# Tracing mutations in a nanobody against a DUF488 protein

The target is a DUF488 domain-containing protein from Alphaproteobacteria, possibly a single domain of it.

Target sequence: MQIVTIGYEGATPEAFDRALLDAGVEMVVDVRAMAISRRKGFAKTALRERLASHGINYLHLKGLGDPKPGREAARAGDFARFQRIFGAHMRTCEALADLAILKDLVARQIIALVCYEANAAECHRTVVARAVASSCDCEIVHLGLSGGARIERRRADHRAGEGLAAA

Starting nanobody, numbered sequentially like the target: QVQLQESGGGLVQAGGSLRLSCKASGITSGLLAMTWYRQAPGKERELVALITRSGITHTVDSVKGRFTISRDNVQNTVYLEMNNLKPEDTAVYYCNAILLGINTNYWGQGTQVTVSS

Co-folded model of the target and the binder:
């Protein structure tokens, strides 16, 4: 089972779409709290329509979005505070409902989680991807726009370090 | 068009049981989940339980172990089995369908559940 993540920071719409197509993504799940953007082509309607032209479905699960206090913490570089705030959010009814839908979708098709940040480590999408993977043998594929994918596997033994990734 | 009709509400004493039903029609494709919400007087509408297209369920902590969501695909009906009812469960209960597309949420009219002490 596989879940893909991608951020559009610094991306052209063409490079973003190419990365999704090359990864075989069938549906984009938008995990932004607000699906708006000053970047052309990444607001909800524009993104949905462009992805549809590629045969890629779009769904906004706003319950998996980072609440304003969490976004503010991450912008300030206070990632401990971000983790506490978003961790608490992921326990809310709104987030758990959308997480159940996401788990169902990931079981049936290749899903990409989309938010802004290029670096997945700075983004709540990685927390969401790990929440999905906590209940399955799941590969998390973090797409880069200028180079390869980073693969994160769920393993029983953390002492083995980075596992062998198929490239 | 998608239509949802709730039934099974009523007045019950604390400790009692009810089974709510939501009959759905007009869902042709794109179903993601069916849910039960409730709204108590003066409160916001809140999620109670959800069942996904494939049958994954989620029940909120406040009713976990007491309420069970289920679905009958032959009858196109979603149920909420409510046991050990408490006065704080008093609310209007709404059925909701979540579909892929521009209009992603469809709501029933609601059914009143009243739990007396």
């Amino acid at each position: 089972m596989q879940i893909v993540t991608i951020g559009y920071e610094g991306a052209t719409p063409e490079a973003f779409d190419r990365a999704l197509l090359d990864a075989g993504v069938e549906m984009v799940v938008d995990v932004r709290a607000m699906a708006i953007s000053r970047r052309k082509g990444f607001a909800k309607t524009a993104l949905r329509e462009r992805l549809a032209s590629h045969g890629i479905n779009y769904l906004h699960l706003k319950g998996l979005g980072d609440p304003k206090p969490g976004r503010e913490a991450a912008r300030a570089g206070d990632f401990a505070r971000f983790q506490r705030i978003f961790g608490a959010h992921m326990r809310t009814c709104e987030a758990l409902a959308d997480l159940a839908i996401l788990k169902d979708l990931v079981a049936r098709q290749i899903i990409a989680l989309v938010c802004y940040e290029a670096n997945a480590a700075e983004c709540h999408r990685t927390v969401v991807a790990r929440a999905v993977a906590s209940s399955c043998d799941c590969e998390i594929v973090h797409l880069g726009l200028s180079g390869g994918a980073r693969i994160e596997r769920r393993r029983a033994d953390h002492r083995a370090g980075e596992g062998l990734a198929a490239a | 068009q998608v239509q949802l009709q709730e039934s099974g509400g009523g007045l019950v004493q604390a400790g009692g049981s009810l089974r709510l039903s939501c009959k759905a029609s007009g869902i042709t494709s794109g179903l993601l989940a069916m849910t039960w919400y409730r709204q108590a007087p003066g409160k916001e509408r809140e999620l109670v339980a959800l069942i996904t297209r494939s049958g994954i369920t989620h029940t909120v902590d406040s009713v976990k172990g007491r309420f069970t969501i289920s679905r009958d695909n032959v009858q196109n009906t979603v149920y909420l089995e409510m046991n050990n009812l408490k006065p704080e469960d008093t609310a209007v209960y709404y059925c909701n369908a979540i579909l892929l597309g521009i209009n992603t949420n469809y709501w029933g009219q609601g059914t009143q559940v009243t739990v007396s002490s």

Every structure and outcome here comes from computation, and no affinity was measured.

## Candidate 1: L50F/I56K

In the binder's CDR2, Leu50 rested against target Ala97 and Ile101, and Ile56 against target Asp104. The pair was flagged for a large predicted affinity loss. No reliable pose emerged, so the cause stayed unclear, although lysine might have seemed a natural partner for aspartate. The starting sequence remained the working design.

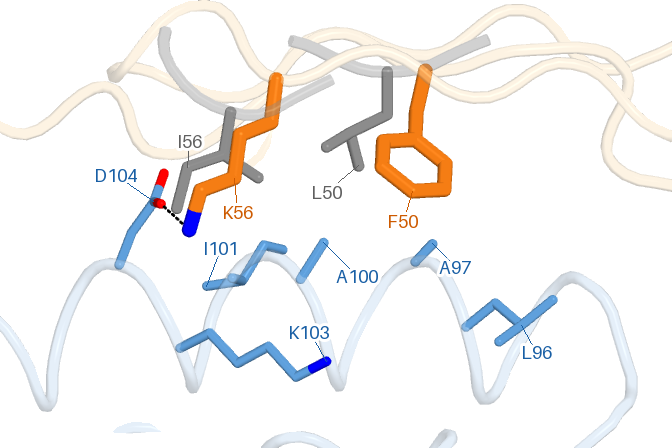
L50F/I56K near target Ala97, Ile101 and Asp104, with old side chains gray, new ones orange and target residues blue. Here and below, any dashes link polar atoms that lie close in one sampled model; the text counts only contacts that most of the models share.

## Candidate 2: L32I/L50F/H58L

Binder Leu32, in CDR1, touched target Leu59, while Leu50 met target Ala97 and Ile101, and CDR2's His58 met target Leu96. The predicted binding call was a loss. Ile32 switched to target Ile101, Phe50 added target Ala100, and Leu58 kept target Leu96. Binder Ile56 lost target Asp104, suggesting that the new hydrophobic shapes disturbed the neighboring fit.

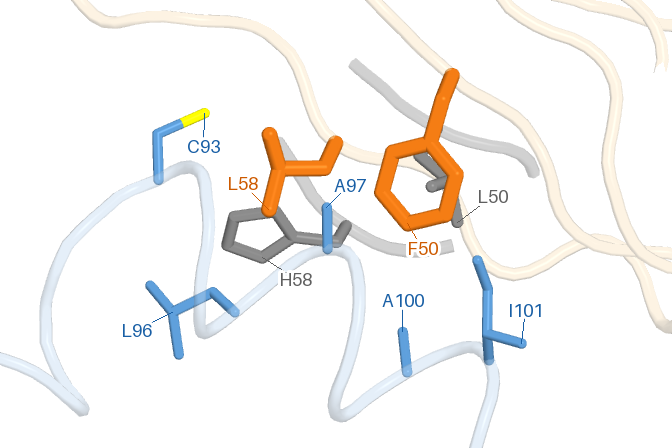
L50F and H58L beside target Leu96, Ala97, Ala100 and Ile101.

## Candidate 3: L32R/T52V/I102V

Binder Leu32 contacted target Leu59, CDR2's Thr52 lay against target Ala100 and Asp104, and CDR3's Ile102 grazed target Arg48. Adding these mutations was expected to make binding much weaker. The model could not place the binder confidently. A charge beside a leucine or the loss of threonine's hydroxyl could each have been costly.

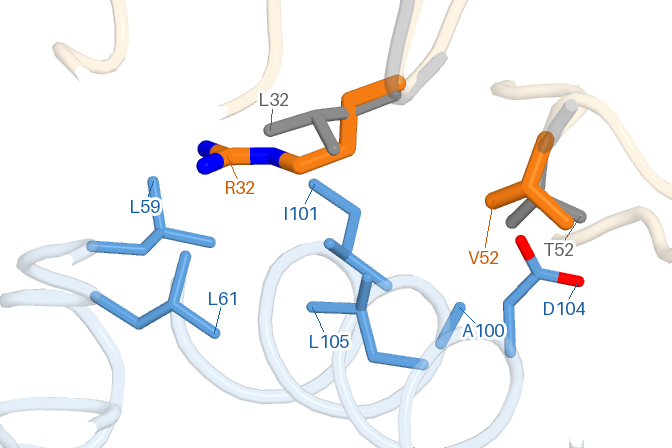
L32R/T52V laid onto the earlier pose, near target Leu59, Ala100 and Asp104.

## Candidate 4: T52K/L100R

Binder Thr52 sat against target Ala100 and Asp104, and binder Leu100, in CDR3, against the target's strand residues Met27 and Asn57. The modelled interaction suffered badly, with no dependable pose. Long, charged side chains may have been hard to accommodate where shorter, neutral ones had fitted.

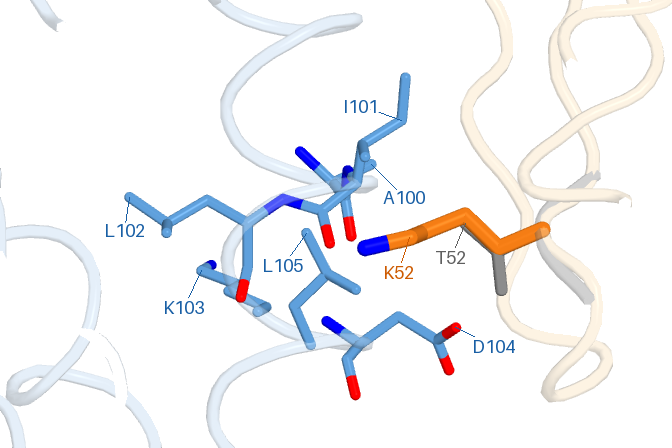
T52K overlaid on the earlier pose, near target Ala100 and Asp104.

## Candidate 5: L32I/L50I/T52W

Binder Leu32 touched target Leu59, Leu50 touched target Ala97 and Ile101, and Thr52 touched target Ala100 and Asp104. This variant was predicted to be a far weaker binder than the working design. Its placement was uncertain. Tryptophan may have crowded the target helix, though the isoleucines could also have contributed.

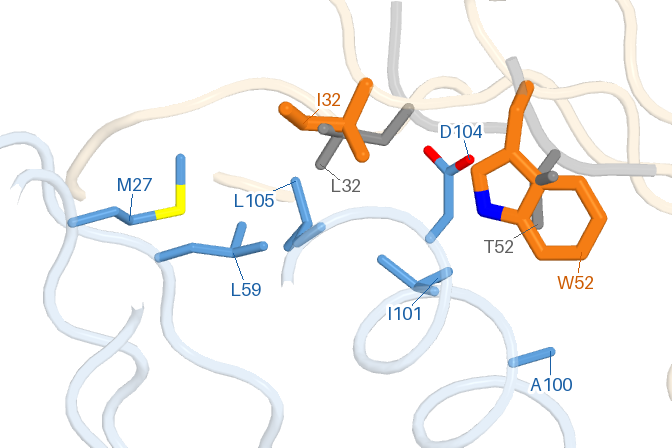
T52W and L32I near target Leu59, Ala100, Ile101 and Asp104.

## Candidate 6: A33I/I102L

Binder Ala33, in CDR1, sat against target Ile101, while binder Ile102 only brushed target Arg48. The prediction flagged a large affinity loss and offered no trustworthy pose. Since I102L was a conservative change at a marginal contact, too much bulk at position 33 seemed the likelier explanation.

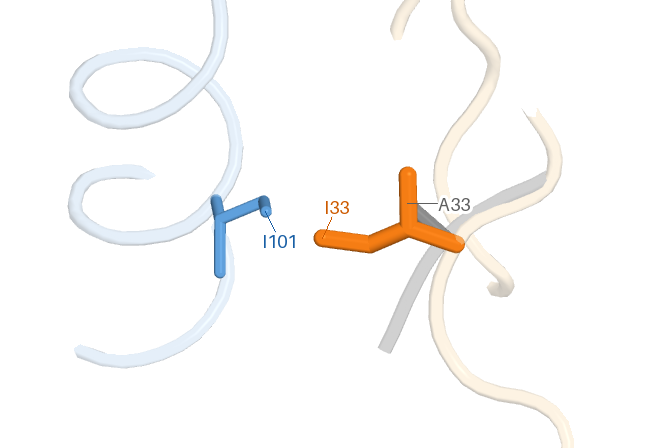
A33I superimposed on the earlier pose, beside target Ile101.

## Candidate 7: L31I/R53P

Binder Leu31, in CDR1, had no steady target contact, and CDR2's Arg53 lay close to target Arg108. The computed binding call was a gain. Ile31 still made no steady contact, Pro53 skimmed target Asp104, and binder Thr52 gained a hydrogen bond to that aspartate. Relief of repulsion between the arginines plausibly helped, and proline may have steadied the loop, but neither mutation was tested alone. Both entered the working design.

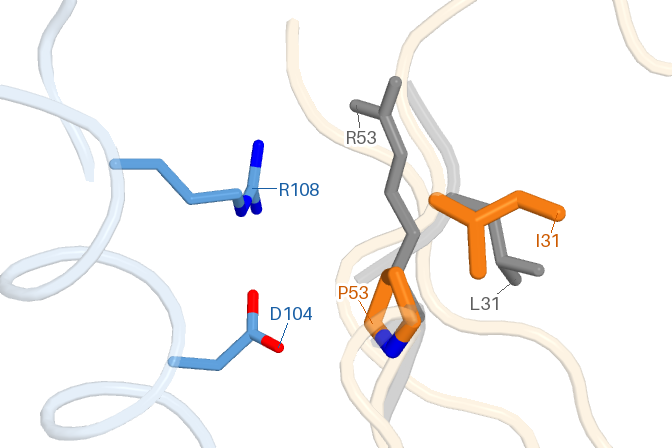
R53P and L31I, shown with target Asp104 and Arg108.

## Candidate 8: T52I/I56Y/L100Y

Binder Thr52 now hydrogen-bonded to target Asp104, Ile56 lay against target Ala100, Lys103 and Asp104, and binder Leu100 met target Met27 and Asn57. These mutations were expected to weaken binding greatly. No convincing pose was found. Isoleucine could not supply threonine's hydrogen bond, and the tyrosines may have fitted poorly.

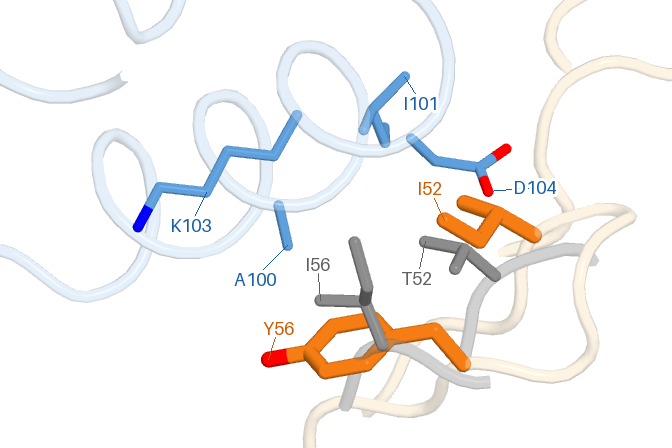
I56Y and T52I near target Ala100, Lys103 and Asp104.

## Candidate 9: L50A/I56L

Binder Leu50 covered target Ala97 and Ile101, and Ile56 spanned target Ala100, Lys103 and Asp104. The predicted interaction suffered heavily. Ala50 scarcely reached target Ala97, and Leu56 retained only target Ala100. Binder Thr52 picked up target Ile101, but that apparently could not make up for the thinner packing along the helix.

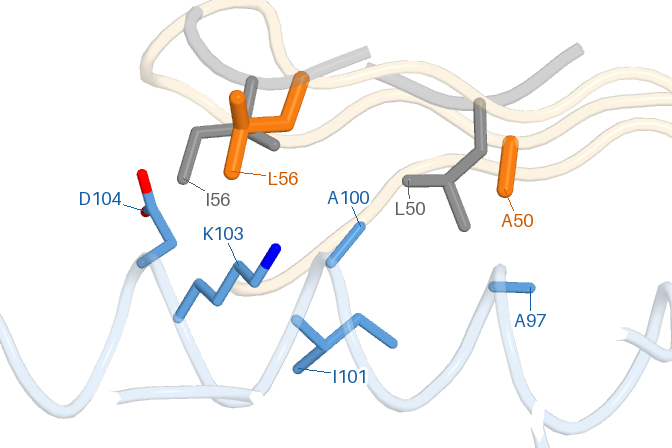
I56L and L50A beside target Ala97, Ala100, Ile101, Lys103 and Asp104.

## Candidate 10: L50Y/T52G

Binder Leu50 contacted target Ala97 and Ile101, while Thr52 touched target Ala100 and hydrogen-bonded to target Asp104. The variant was computed to bind far more weakly than the working design. It had no reliable placement. Glycine removed the hydrogen-bonding side chain, and tyrosine brought a large ring with a polar tip to a nonpolar patch, so either could have hurt.

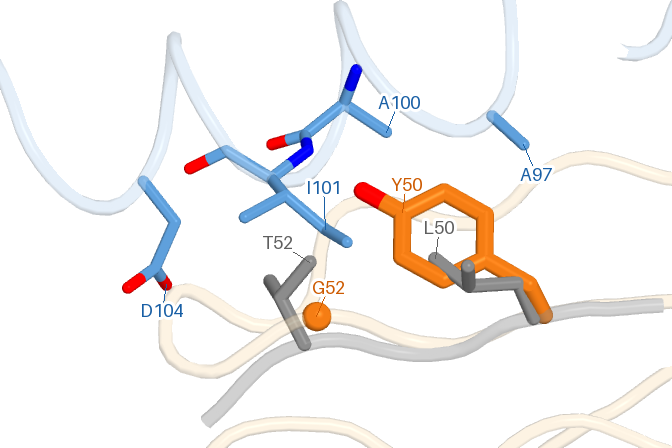
L50Y/T52G laid onto the earlier pose, near target Ala97, Ile101 and Asp104.

## Candidate 11: I56L/I98V

Binder Ile56 rested on target Ala100, Lys103 and Asp104, and CDR3's Ile98 lightly touched target Ile101. The pair was flagged for a large predicted drop in affinity. Leu56 merely grazed its former partners, and Val98 remained marginal. Binder Leu50, His58 and framework Val60 lost target Ile101, Ala97 and Cys93, respectively. Both candidates with Leu56 showed looser contact there, suggesting that isoleucine's branching suited the helix better.

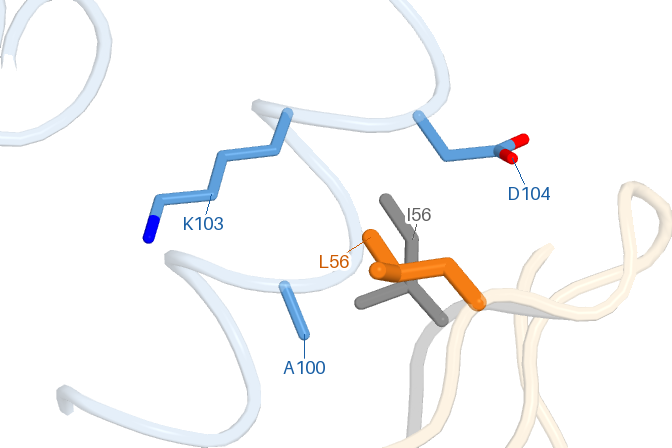
I56L beside target Ala100, Lys103 and Asp104.

## Candidate 12: S54R/H58F

In CDR2, binder Ser54 hydrogen-bonded to target Asp104 through both backbone and side chain, and His58 touched target Leu96 and Ala97. Adding these mutations was predicted to tighten binding. Arg54 kept the backbone bond and lay along target Asp104, Ala107 and Arg108, while Phe58 extended its position's contacts to target Cys93. The broader packing probably outweighed the loss of serine's side-chain bond and of Thr52's contact with target Ala100. Both mutations were carried forward.

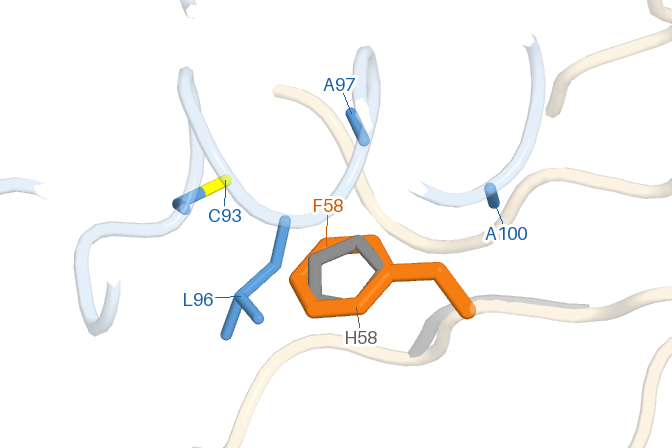
H58F beside target Cys93, Leu96 and Ala97.

## Candidate 13: T57I/I98F/T104P

Binder Thr57 in CDR2 and Thr104 in CDR3 made no steady target contact, and Ile98 just reached target Ile101. The modelled interaction benefited. Phe98 settled against target Leu59, Leu61 and Ile101, while Ile57 and Pro104 still lacked steady contacts. Filling that hydrophobic patch was the likeliest reason, although the other mutations may have shaped their loops. All three joined the working design.

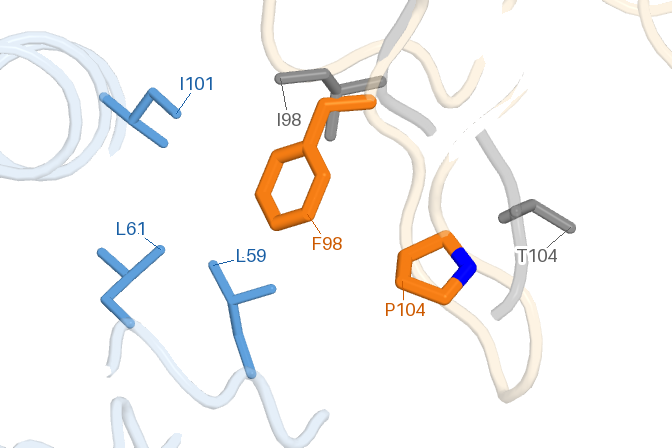
I98F and T104P, shown with target Leu59, Leu61 and Ile101.

## Candidate 14: T52A/F58H

Binder Thr52 hydrogen-bonded to target Asp104, and Phe58 covered target Cys93, Leu96 and Ala97. This variant was predicted to be a much weaker binder than the working design. No credible pose remained. Removing the hydroxyl and restoring a more polar ring may each have loosened the hold on the helix.

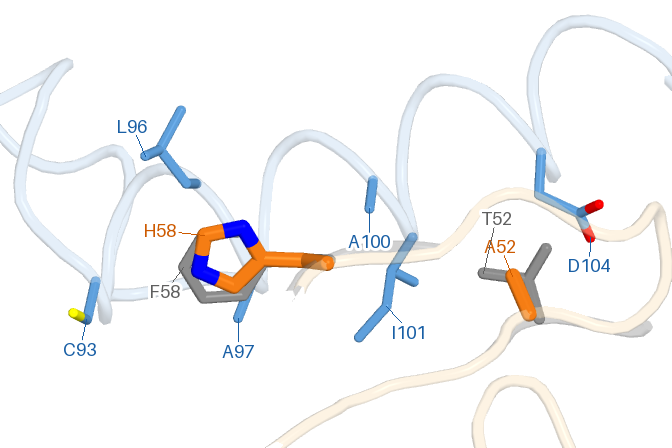
F58H and T52A near target Cys93, Leu96, Ala97 and Asp104.

## Candidate 15: P53S/F58H/P104R

Binder Pro53 brushed target Asp104 and Arg108, Phe58 met target Cys93, Leu96 and Ala97, and Pro104 had no steady contact. The prediction flagged a large affinity loss. His58 lost target Cys93, and Arg104 found no steady partner. Binder Phe98 lost target Leu61 and Ile101, and Leu32 traded target Leu59 for Asp104. New hydrogen bonds, from Ser53 to target Arg108 and from binder Asn103 to the backbone of target Tyr58, apparently did not repay the lost hydrophobic packing.

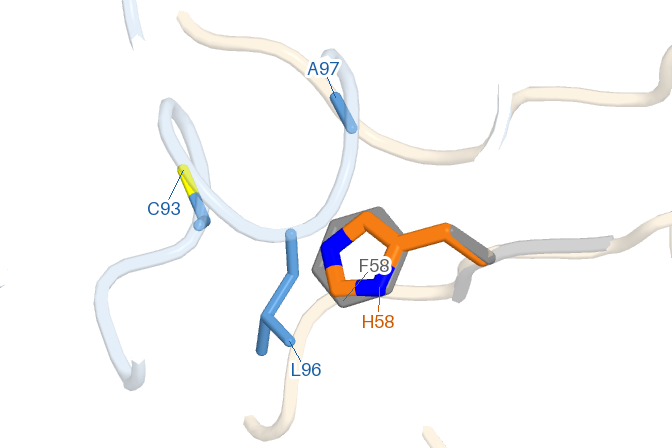
F58H near target Cys93, Leu96 and Ala97.

## What the target wants from a binder

Candidate 13 was the best design overall, carrying L31I/R53P/S54R/T57I/H58F/I98F/T104P. It had a confidently modelled interface and was predicted to bind far better than the start.

Final sequence: QVQLQESGGGLVQAGGSLRLSCKASGITSGILAMTWYRQAPGKERELVALITPRGIIFTVDSVKGRFTISRDNVQNTVYLEMNNLKPEDTAVYYCNAFLLGINPNYWGQGTQVTVSS

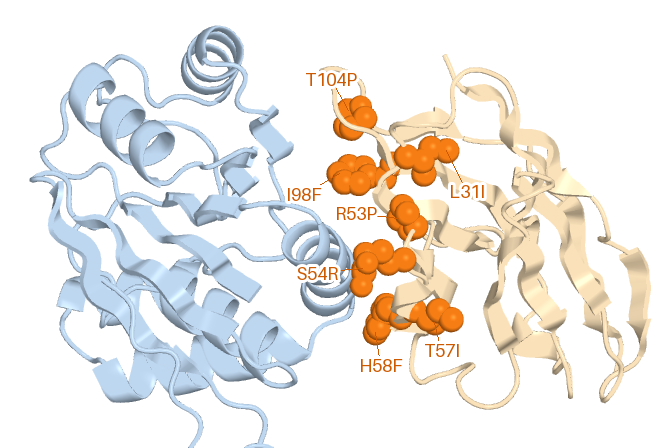
The final complex, with the target pale blue, the binder pale orange and side chains that differ from the start as orange spheres.

Because mutations always came in groups, the preferences at individual positions are inferences. The predictions favored hydrophobic coverage of the target helix from Cys93 to Ile101, supplied by binder Ala33, Leu50, Phe58 and Val60. On the neighboring strands and loop, they favored binder Phe98 against target Leu59 and Leu61, Leu32 against target Leu59, and Leu100 against target Met27, Asn57 and Leu59.

Target Asp104 was the polar anchor. Around it, the predictions favored threonine's hydroxyl at binder position 52, a backbone hydrogen bond and a long side chain at 54, and isoleucine at 56. They also favored proline at 53 over an arginine facing target Arg108, although arginine was accommodated at 54.

The predictions argued against replacing binder Leu50, Thr52 or Ile56, since every candidate that did so fared worse, even with similar side chains. They also disfavored candidates with extra bulk at 33, a charge at 32 or 100, or a return to histidine at 58.